The target is a ParB-like partition protein from the Terrabacteria group, possibly a single domain of it.

Target sequence: MGQVIDDETFGENRQRYNARKLVADFFGVTEYEIRKAIKLAGLIPPLADILENNPRKLPIACAELIADYNAATQQAFVEMCSIEDYTLNKATMQSIVHTCPPPSANHQDIFAAWRQARARETQRRAAPPKKISFDRRKFAPYLERLGSDKEIEELFLEFLRQRVN

Starting binder: SLKQAYWRKLRELAKVFISLEDIVAMAEKIKDDEDDDDDDDDDDDEEERAKRIAKLLDRFEKYAKKAKKLLKELRELKKEMNR

The predicted pose of the binder on its target:
């Protein structure tokens, strides 16, 4: 944490940025495509093996986010991707990155952030839909007598109030 | 499998791109060193810079040929994966 970036380090980063632009232009690809490829080269071998041998377990978008971590921190994701019947998703990865920013974090913090993200997702999926939907065809005989769907809703709410209360 | 071949070649291409970026960055550094050394030039110094740049261009061409081959192979694999 006590490292100070000097002007020579900044100048080298600008030269690297310009070089990437020139390379991208030469091959007719975007700088983003080059950055994506380079990030994948930064994966530790166990994660690269997962991506190559069982790509369902580690989506590319997740691998790109994991590649921003140092090698020691990446090891936590090897364990996470080894879990049976589980596939890491981008939303979960973004939550982990937010709580435990790269380049390093301890494994316990990574797993804690992961568990929180999964709990939120499970809770969201179990939530009831905000709307109740009905088949309009079943109401067709009555729609001519009622002026709008809003009138049907109000009548149904009145009925429920009488029977539930 | 096709996905395995695709990711393997993409990783190989990434290493080639890193090398190409390093070569371009080295060429830019040679230009920056010229700007910092604004003394009377010796003919031997200018010849040495030209040799350094020519060597970098030769390396760039070799890696560029490899990158073009890999890009072609990746596009073909992508087509087969989308069948």
């Amino acid at each position: 944490m006590g490292q100070v970036i000097d002007d020579e380090t900044f100048g080298e980063n600008r030269q690297r940025y310009n070089a990437r632009k020139l390379v991208a232009d030469f091959f007719g690809v975007t700088e983003y495509e080059i950055r994506k490829a380079i990030k994948l080269a930064g994966l530790i071998p166990p994660l690269a093996d997962i991506l190559e041998n069982n790509p369902r377990k580690l989506p590319i978008a997740c691998a790109e986010l994991i590649a921003d971590y140092n090698a020691a921190t990446q090891q936590a994701f090897v364990e996470m991707c080894s879990i049976e019947d589980y596939t890491l998703n981008k939303a979960t990865m973004q939550s982990i990155v937010h709580t435990c920013p790269p380049p390093s974090a301890n494994h316990q913090d990574i797993f804690a952030a992961w568990r929180q993200a999964r709990a939120r997702e499970t809770q969201r999926r179990a939530a009831p839909p905000k709307k109740i939907s009905f088949d309009r065809r079943k109401f067709a005989p009555y729609l001519e007598r009622l002026g709008s769907d809003k009138e049907i809703e109000e009548l149904f709410l009145e009925f429920l109030r009488q029977r539930v209360n | 499998s096709l996905k395995q071949a695709y990711w393997r070649k993409l990783r190989e291409l990434a290493k080639v791109f890193i090398s190409l970026e390093d070569i371009v960055a080295m060429a830019e550094k040679i230009k920056d060193d010229e700007d910092d050394d604004d003394d009377d030039d010796d003919d031997d110094d200018e010849e040495e810079r030209a040799k350094r740049i020519a060597k970098l261009l030769d390396r760039f061409e070799k890696y560029a040929k490899k990158a073009k081959k890999l890009l072609k192979e990746l596009r073909e694999l992508k087509k087969e994966m989308n069948r």

All structures and binding effects described here are computed predictions, not experimental measurements.

## Variant 1: K68I

K68I, in the binder's second helix, decreases predicted affinity. Neither this variant nor the starting design settles into a reliable position on the target, so contacts cannot explain the loss. The starting design remains the current lead.

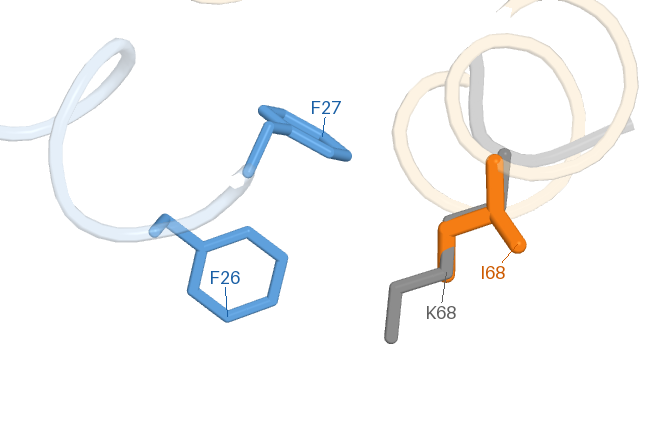
K68I near target Phe26 and Phe27, with the old side chain in gray, the new one in orange and target residues in blue. Throughout, dashed lines are the polar contacts of just the one model drawn; the text counts only contacts that most of the models share.

## Variant 2: E21I

With E21I, in the first helix, the modelled interaction gets much stronger. The binder now docks in a well-defined way, with Ile21 against target Arg20 and Val23. Isoleucine probably suits the valine and the arginine's hydrocarbon stem better than glutamate, whose charge is costly to bury. This becomes the current lead.

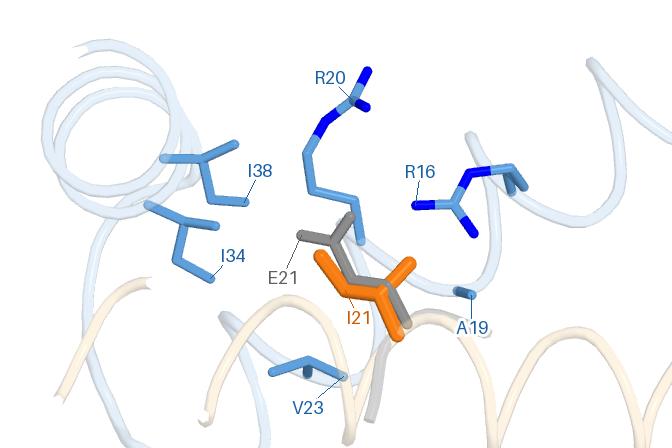
E21I among target Ala19, Arg20, Val23 and Ile38.

## Variant 3: A14G

A14G, also in the first helix, is predicted to boost binding. Ala14 rests on target Ala37, whereas glycine only grazes Ala37, Ile38 and Ala41. Binder Trp7 moves from target Leu40, Ala48 and Glu52 to Ile60, binder Gln4 meets target Glu52, and binder Arg11 hydrogen-bonds to the target backbone at Leu40. Glycine usually destabilizes helices, but removing the methyl group may let this one seat better. The mutation is kept.

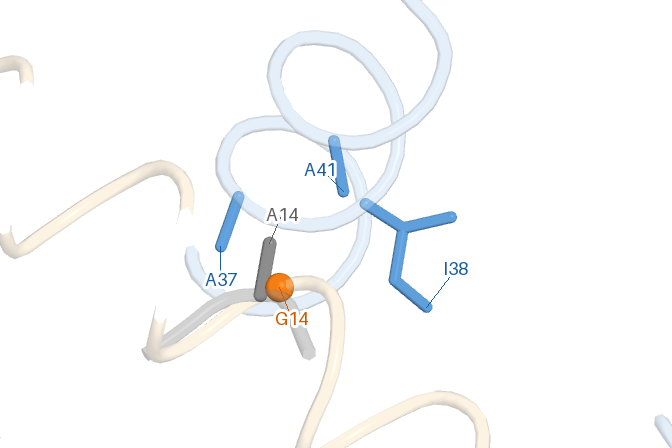
A14G opposite target Ala37, Ile38 and Ala41.

## Variant 4: G14A+F17N+E34R

G14A+F17N+E34R is a far poorer predicted binder and is dropped. The complex no longer has a dependable arrangement. In the current lead, Phe17 covers target Val23, Phe27, Ile34, Ala37 and Ile38, a greasy patch that probably suits polar asparagine badly. The blame may be shared, though: G14A undoes a gain, and E34R reverses a charge outside the interface.

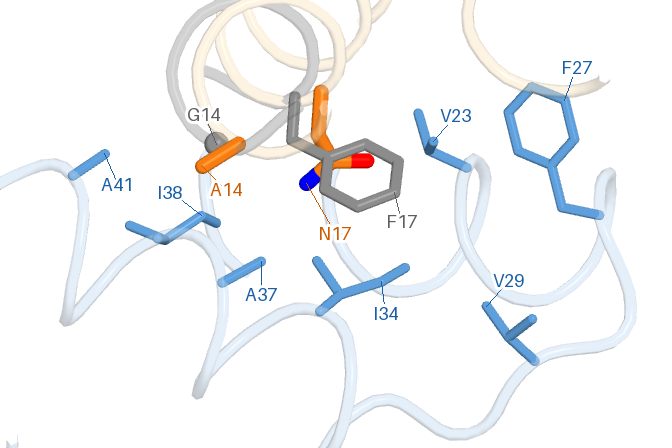
F17N and G14A facing target Val23, Phe27, Ile34, Ala37 and Ile38.

## Variant 5: L20E+E28L+K68R

Predicted affinity increases with L20E+E28L+K68R. Binder Glu28 only brushes target Leu22, but leucine lies against Asn18, Ala19 and Leu22. Binder position 20 still meets target Val23 and Phe27, and position 68 still meets Phe26 and Phe27. Binder Arg11 loses its salt bridge to target Glu52 and gains a hydrogen bond to the Leu43 backbone. The added nonpolar contact at Leu28 is a plausible cause, although no mutation is isolated. All three carry forward.

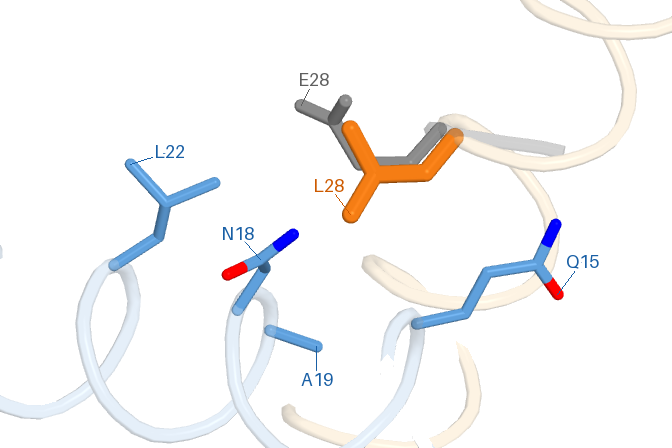
E28L beside target Gln15, Asn18, Ala19 and Leu22.

## Variant 6: L10F+F60Y+L71A

With L10F+F60Y+L71A, the modelled interface deteriorates sharply. Binder Phe10 keeps leucine's target partners, Lys36, Ala37 and Leu40. On the second helix, Tyr60 holds target Phe26 but loses Phe27, and Ala71 cannot reach Phe27 and Val29 as leucine does. Binder Ala64 loses target Phe27 too. Uncovering that ring may explain the combined result, and the current lead stands.

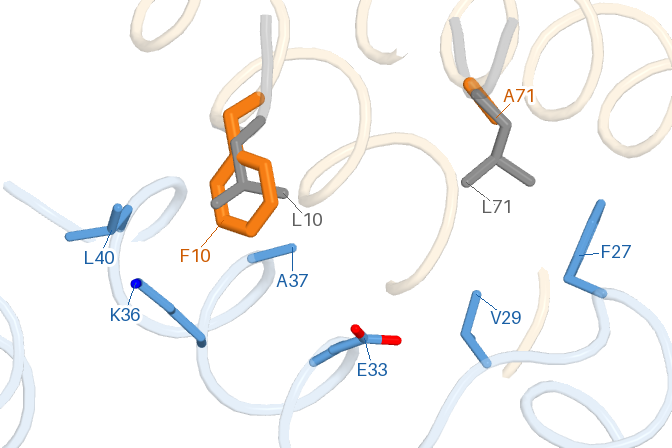
L10F and L71A with target Phe27, Val29, Lys36, Ala37 and Leu40.

## Variant 7: K29V

K29V leaves predicted affinity about the same and is not kept. Lysine and valine both merely skim target Gln15, suggesting that this first-helix position contributes little.

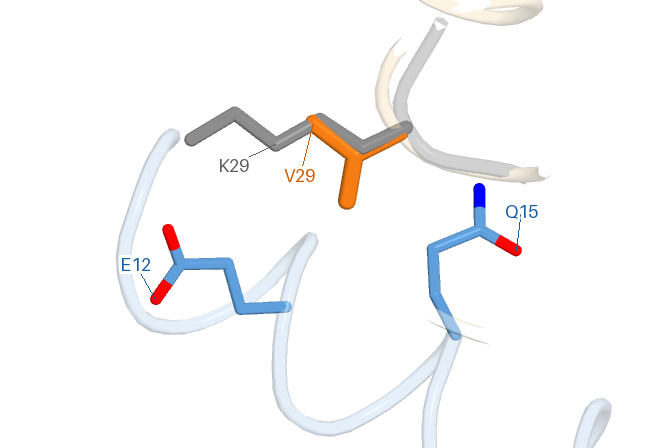
K29V near target Glu12 and Gln15.

## Variant 8: F17V

F17V is predicted to diminish binding. The binder's ring spans target Phe27, Ile34 and Ala37, while valine reaches only Ile38. Binder Phe60 and Leu71 also lose target Phe27 and Val29, respectively. Hydrophobicity alone seems insufficient here without the size to cover the patch, and Phe17 stays.

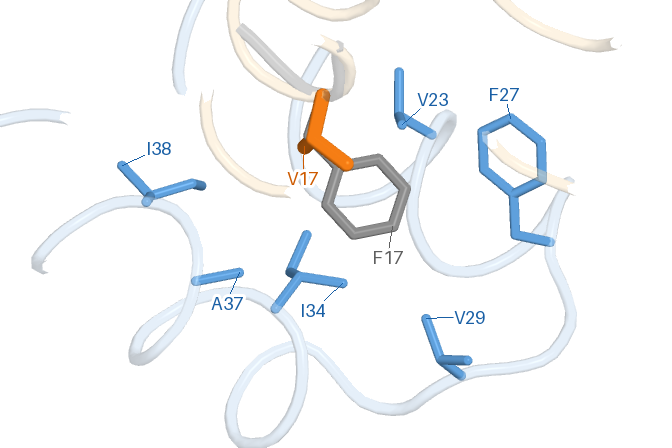
F17V among target Phe27, Ile34, Ala37 and Ile38.

## Variant 9: K51V

The modelled interaction is essentially unchanged by K51V. Neither side chain engages the target consistently from this part of the second helix, and the current lead keeps its lysine.

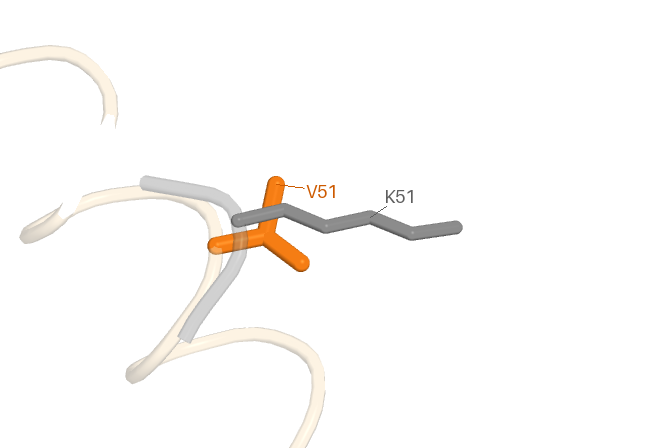
K51V, with no target residue close enough to show.

## Variant 10: W7I+F17Y+E20L

W7I+F17Y+E20L is a better predicted binder and becomes the current lead. Where Trp7 touches target Lys36 and Ile60, the smaller Ile7 nestles among Leu51, Glu52, Pro55 and Ile60. Binder Tyr17 keeps target Ile34 and Ala37, trading Phe27 for Val23 and Ile38. The restored Leu20 meets target Val23 and Phe27 as glutamate does, but without placing a charge against them.

Nearby, binder Lys3 reaches target Pro55 and binder Arg8 hydrogen-bonds to target Asn53. Binder Arg11 swaps its bond to the target backbone at Leu43 for one at Ala41. A closer nonpolar fit may underlie the gain, but the credit cannot be divided among the mutations.

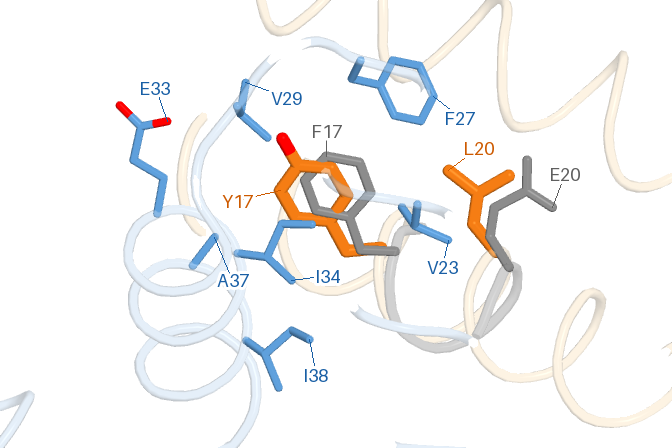
F17Y and E20L against target Val23, Phe27, Ile34, Ala37 and Ile38.

## Variant 11: D32E

Predicted binding holds steady with D32E. Both acids hydrogen-bond from the first helix to target Gln15, so the extra length appears to add nothing. Asp32 is retained.

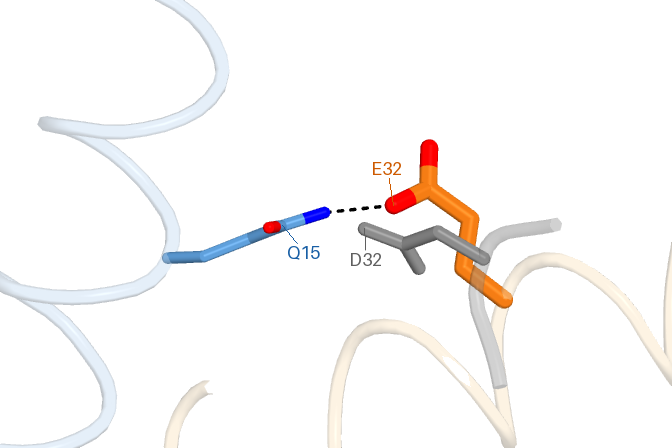
D32E next to target Gln15.

## Variant 12: R11N+F60L+A67L

R11N+F60L+A67L makes the modelled interaction much weaker. Binder Arg11 hydrogen-bonds to the backbone of target Leu40 and Ala41 and forms a salt bridge with Glu52. Short, neutral asparagine makes none of these bonds and hardly reaches Leu40 and Ala41. Binder Leu60 loses phenylalanine's contact with target Phe26, while position 67 stays against Phe27. Losing the arginine is a likely contributor, though it is not tested alone. The variant is discarded.

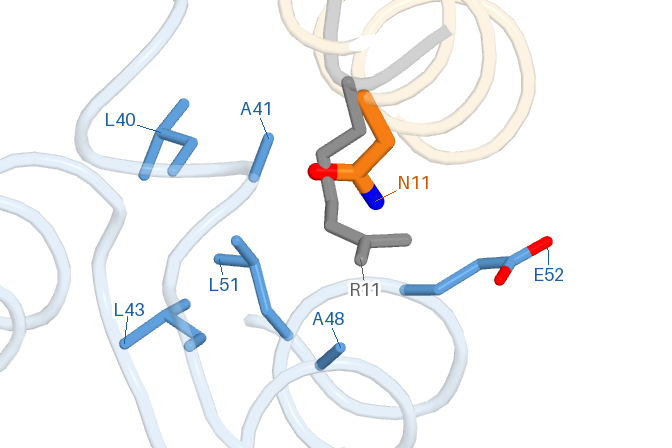
R11N near target Leu40, Ala41 and Glu52.

## Variant 13: K3H+D36N+D43G

K3H+D36N+D43G has little effect on predicted affinity. Binder His3 keeps lysine's contact with target Pro55, adds Glu52 and hydrogen-bonds to the Leu51 backbone. However, binder Gln4 and Ile7 slip off that proline, so gains and losses may cancel. Binder positions 36 and 43 have no lasting target partner before or after. The current lead is unchanged.

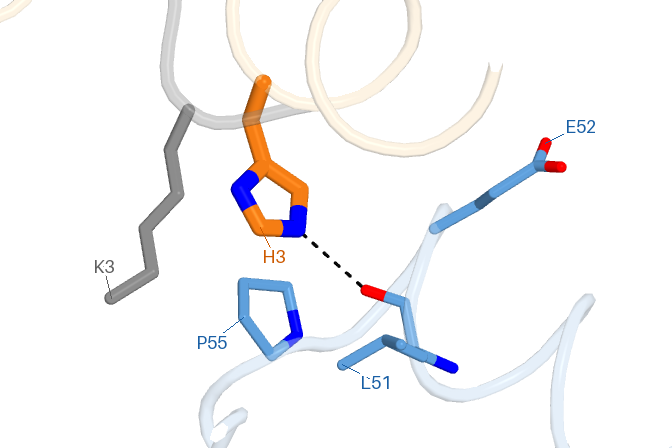
K3H beside target Leu51, Glu52 and Pro55.

## Variant 14: K3H

On its own, K3H is about as good a predicted binder as the current lead and is not adopted. Histidine makes the same new contacts, and binder Gln4 and Ile7 again lose target Pro55. A new hydrogen bond need not help when neighboring contacts give way.

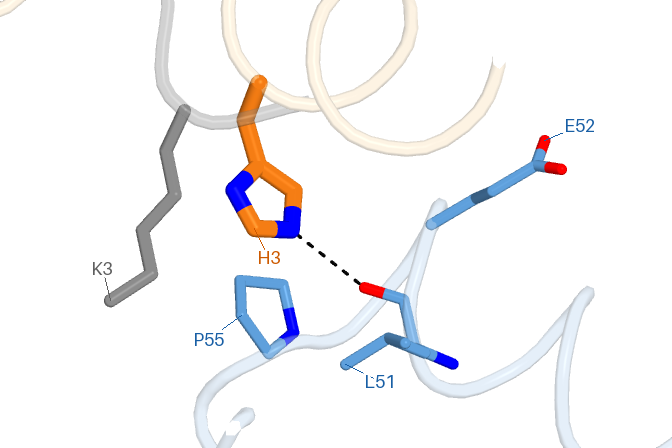
K3H alone, with target Leu51, Glu52 and Pro55.

## Variant 15: L2A+D32E+D36N

With L2A+D32E+D36N, the modelled interface is neither clearly better nor worse. Binder Glu32 preserves the hydrogen bond to target Gln15, and positions 2 and 36 stay out of the interface. None of these mutations carries forward.

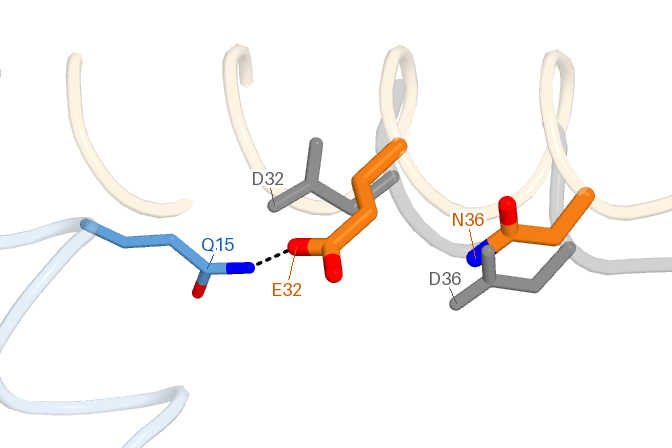
D32E and D36N shown with target Gln15.

## Variant 16: K29Q

K29Q makes no appreciable difference to predicted binding. Like lysine and valine, glutamine has only a glancing contact with target Gln15. The binder keeps Lys29.

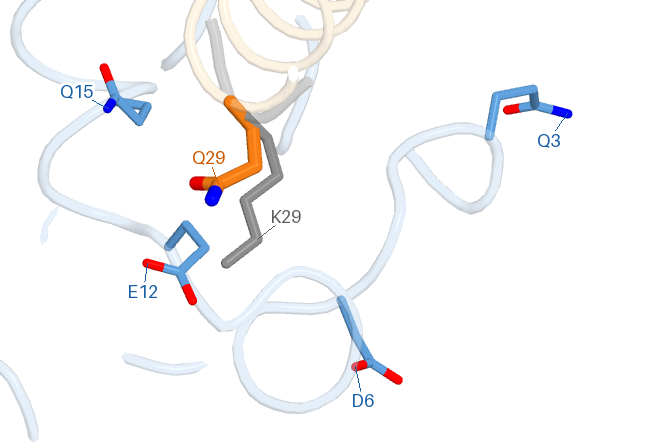
K29Q near target Gln3, Asp6, Glu12 and Gln15.

## Variant 17: K78E

Predicted affinity stays level with K78E. The charge reversal falls near the end of the second helix, where neither residue has a stable target contact, and it is set aside.

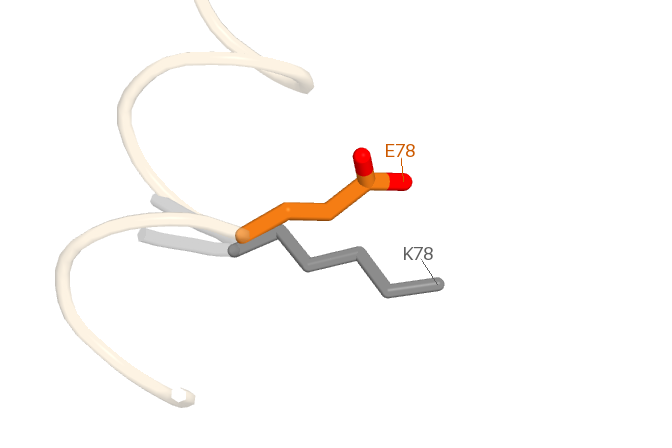
K78E, with no target residue near enough to draw.

## What this target wants

The best design is variant 10, a far better predicted binder than the start. It carries W7I+A14G+F17Y+E21I+E28L+K68R, and its interface is modelled with confidence.

Final binder: SLKQAYIRKLRELGKVYISLIDIVAMALKIKDDEDDDDDDDDDDDEEERAKRIAKLLDRFEKYAKKARKLLKELRELKKEMNR

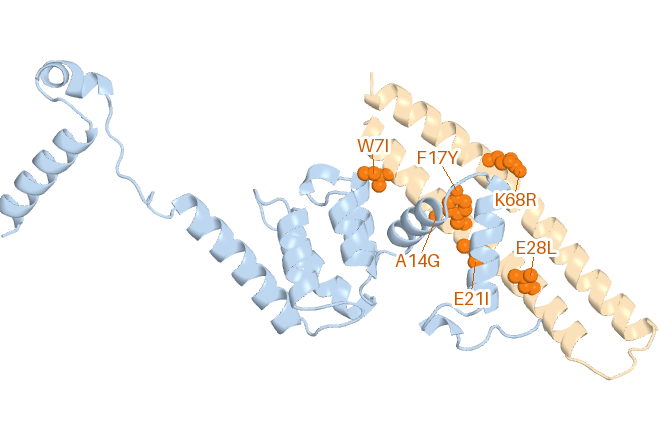
The final complex, with the target in pale blue, the binder in pale orange and side chains that differ from the start as orange spheres.

The predictions favor a largely nonpolar face along the binder's first helix. Ile21, against target Arg20 and Val23, gives the largest gain from a single mutation. Position 17 favors an aromatic ring over target Ile34 and Ala37, and position 14 does better with glycine than alanine. Ile7 near target Leu51 and Ile60, Leu20 on Val23 and Phe27, and Leu28 on Ala19 and Leu22 extend this face, although their support comes from combined mutations.

On the second helix, Phe60, Ala64, Ala67, Arg68 and Leu71 enclose target Phe26 and Phe27. Polar contacts complete the modelled interface: binder Arg8 and Arg11 pair with target Glu52, binder Asp22 pairs with target Arg16, and either acid at binder position 32 bonds to target Gln15.

The predictions argue against glutamate at binder position 21 and a small side chain at 17. Less directly, they also argue against shortening Arg11 or loosening the second helix's hold on the target's two rings. The substitutions tried at peripheral binder positions 2, 3, 29, 36, 43, 51 and 78 offer no clear predicted benefit.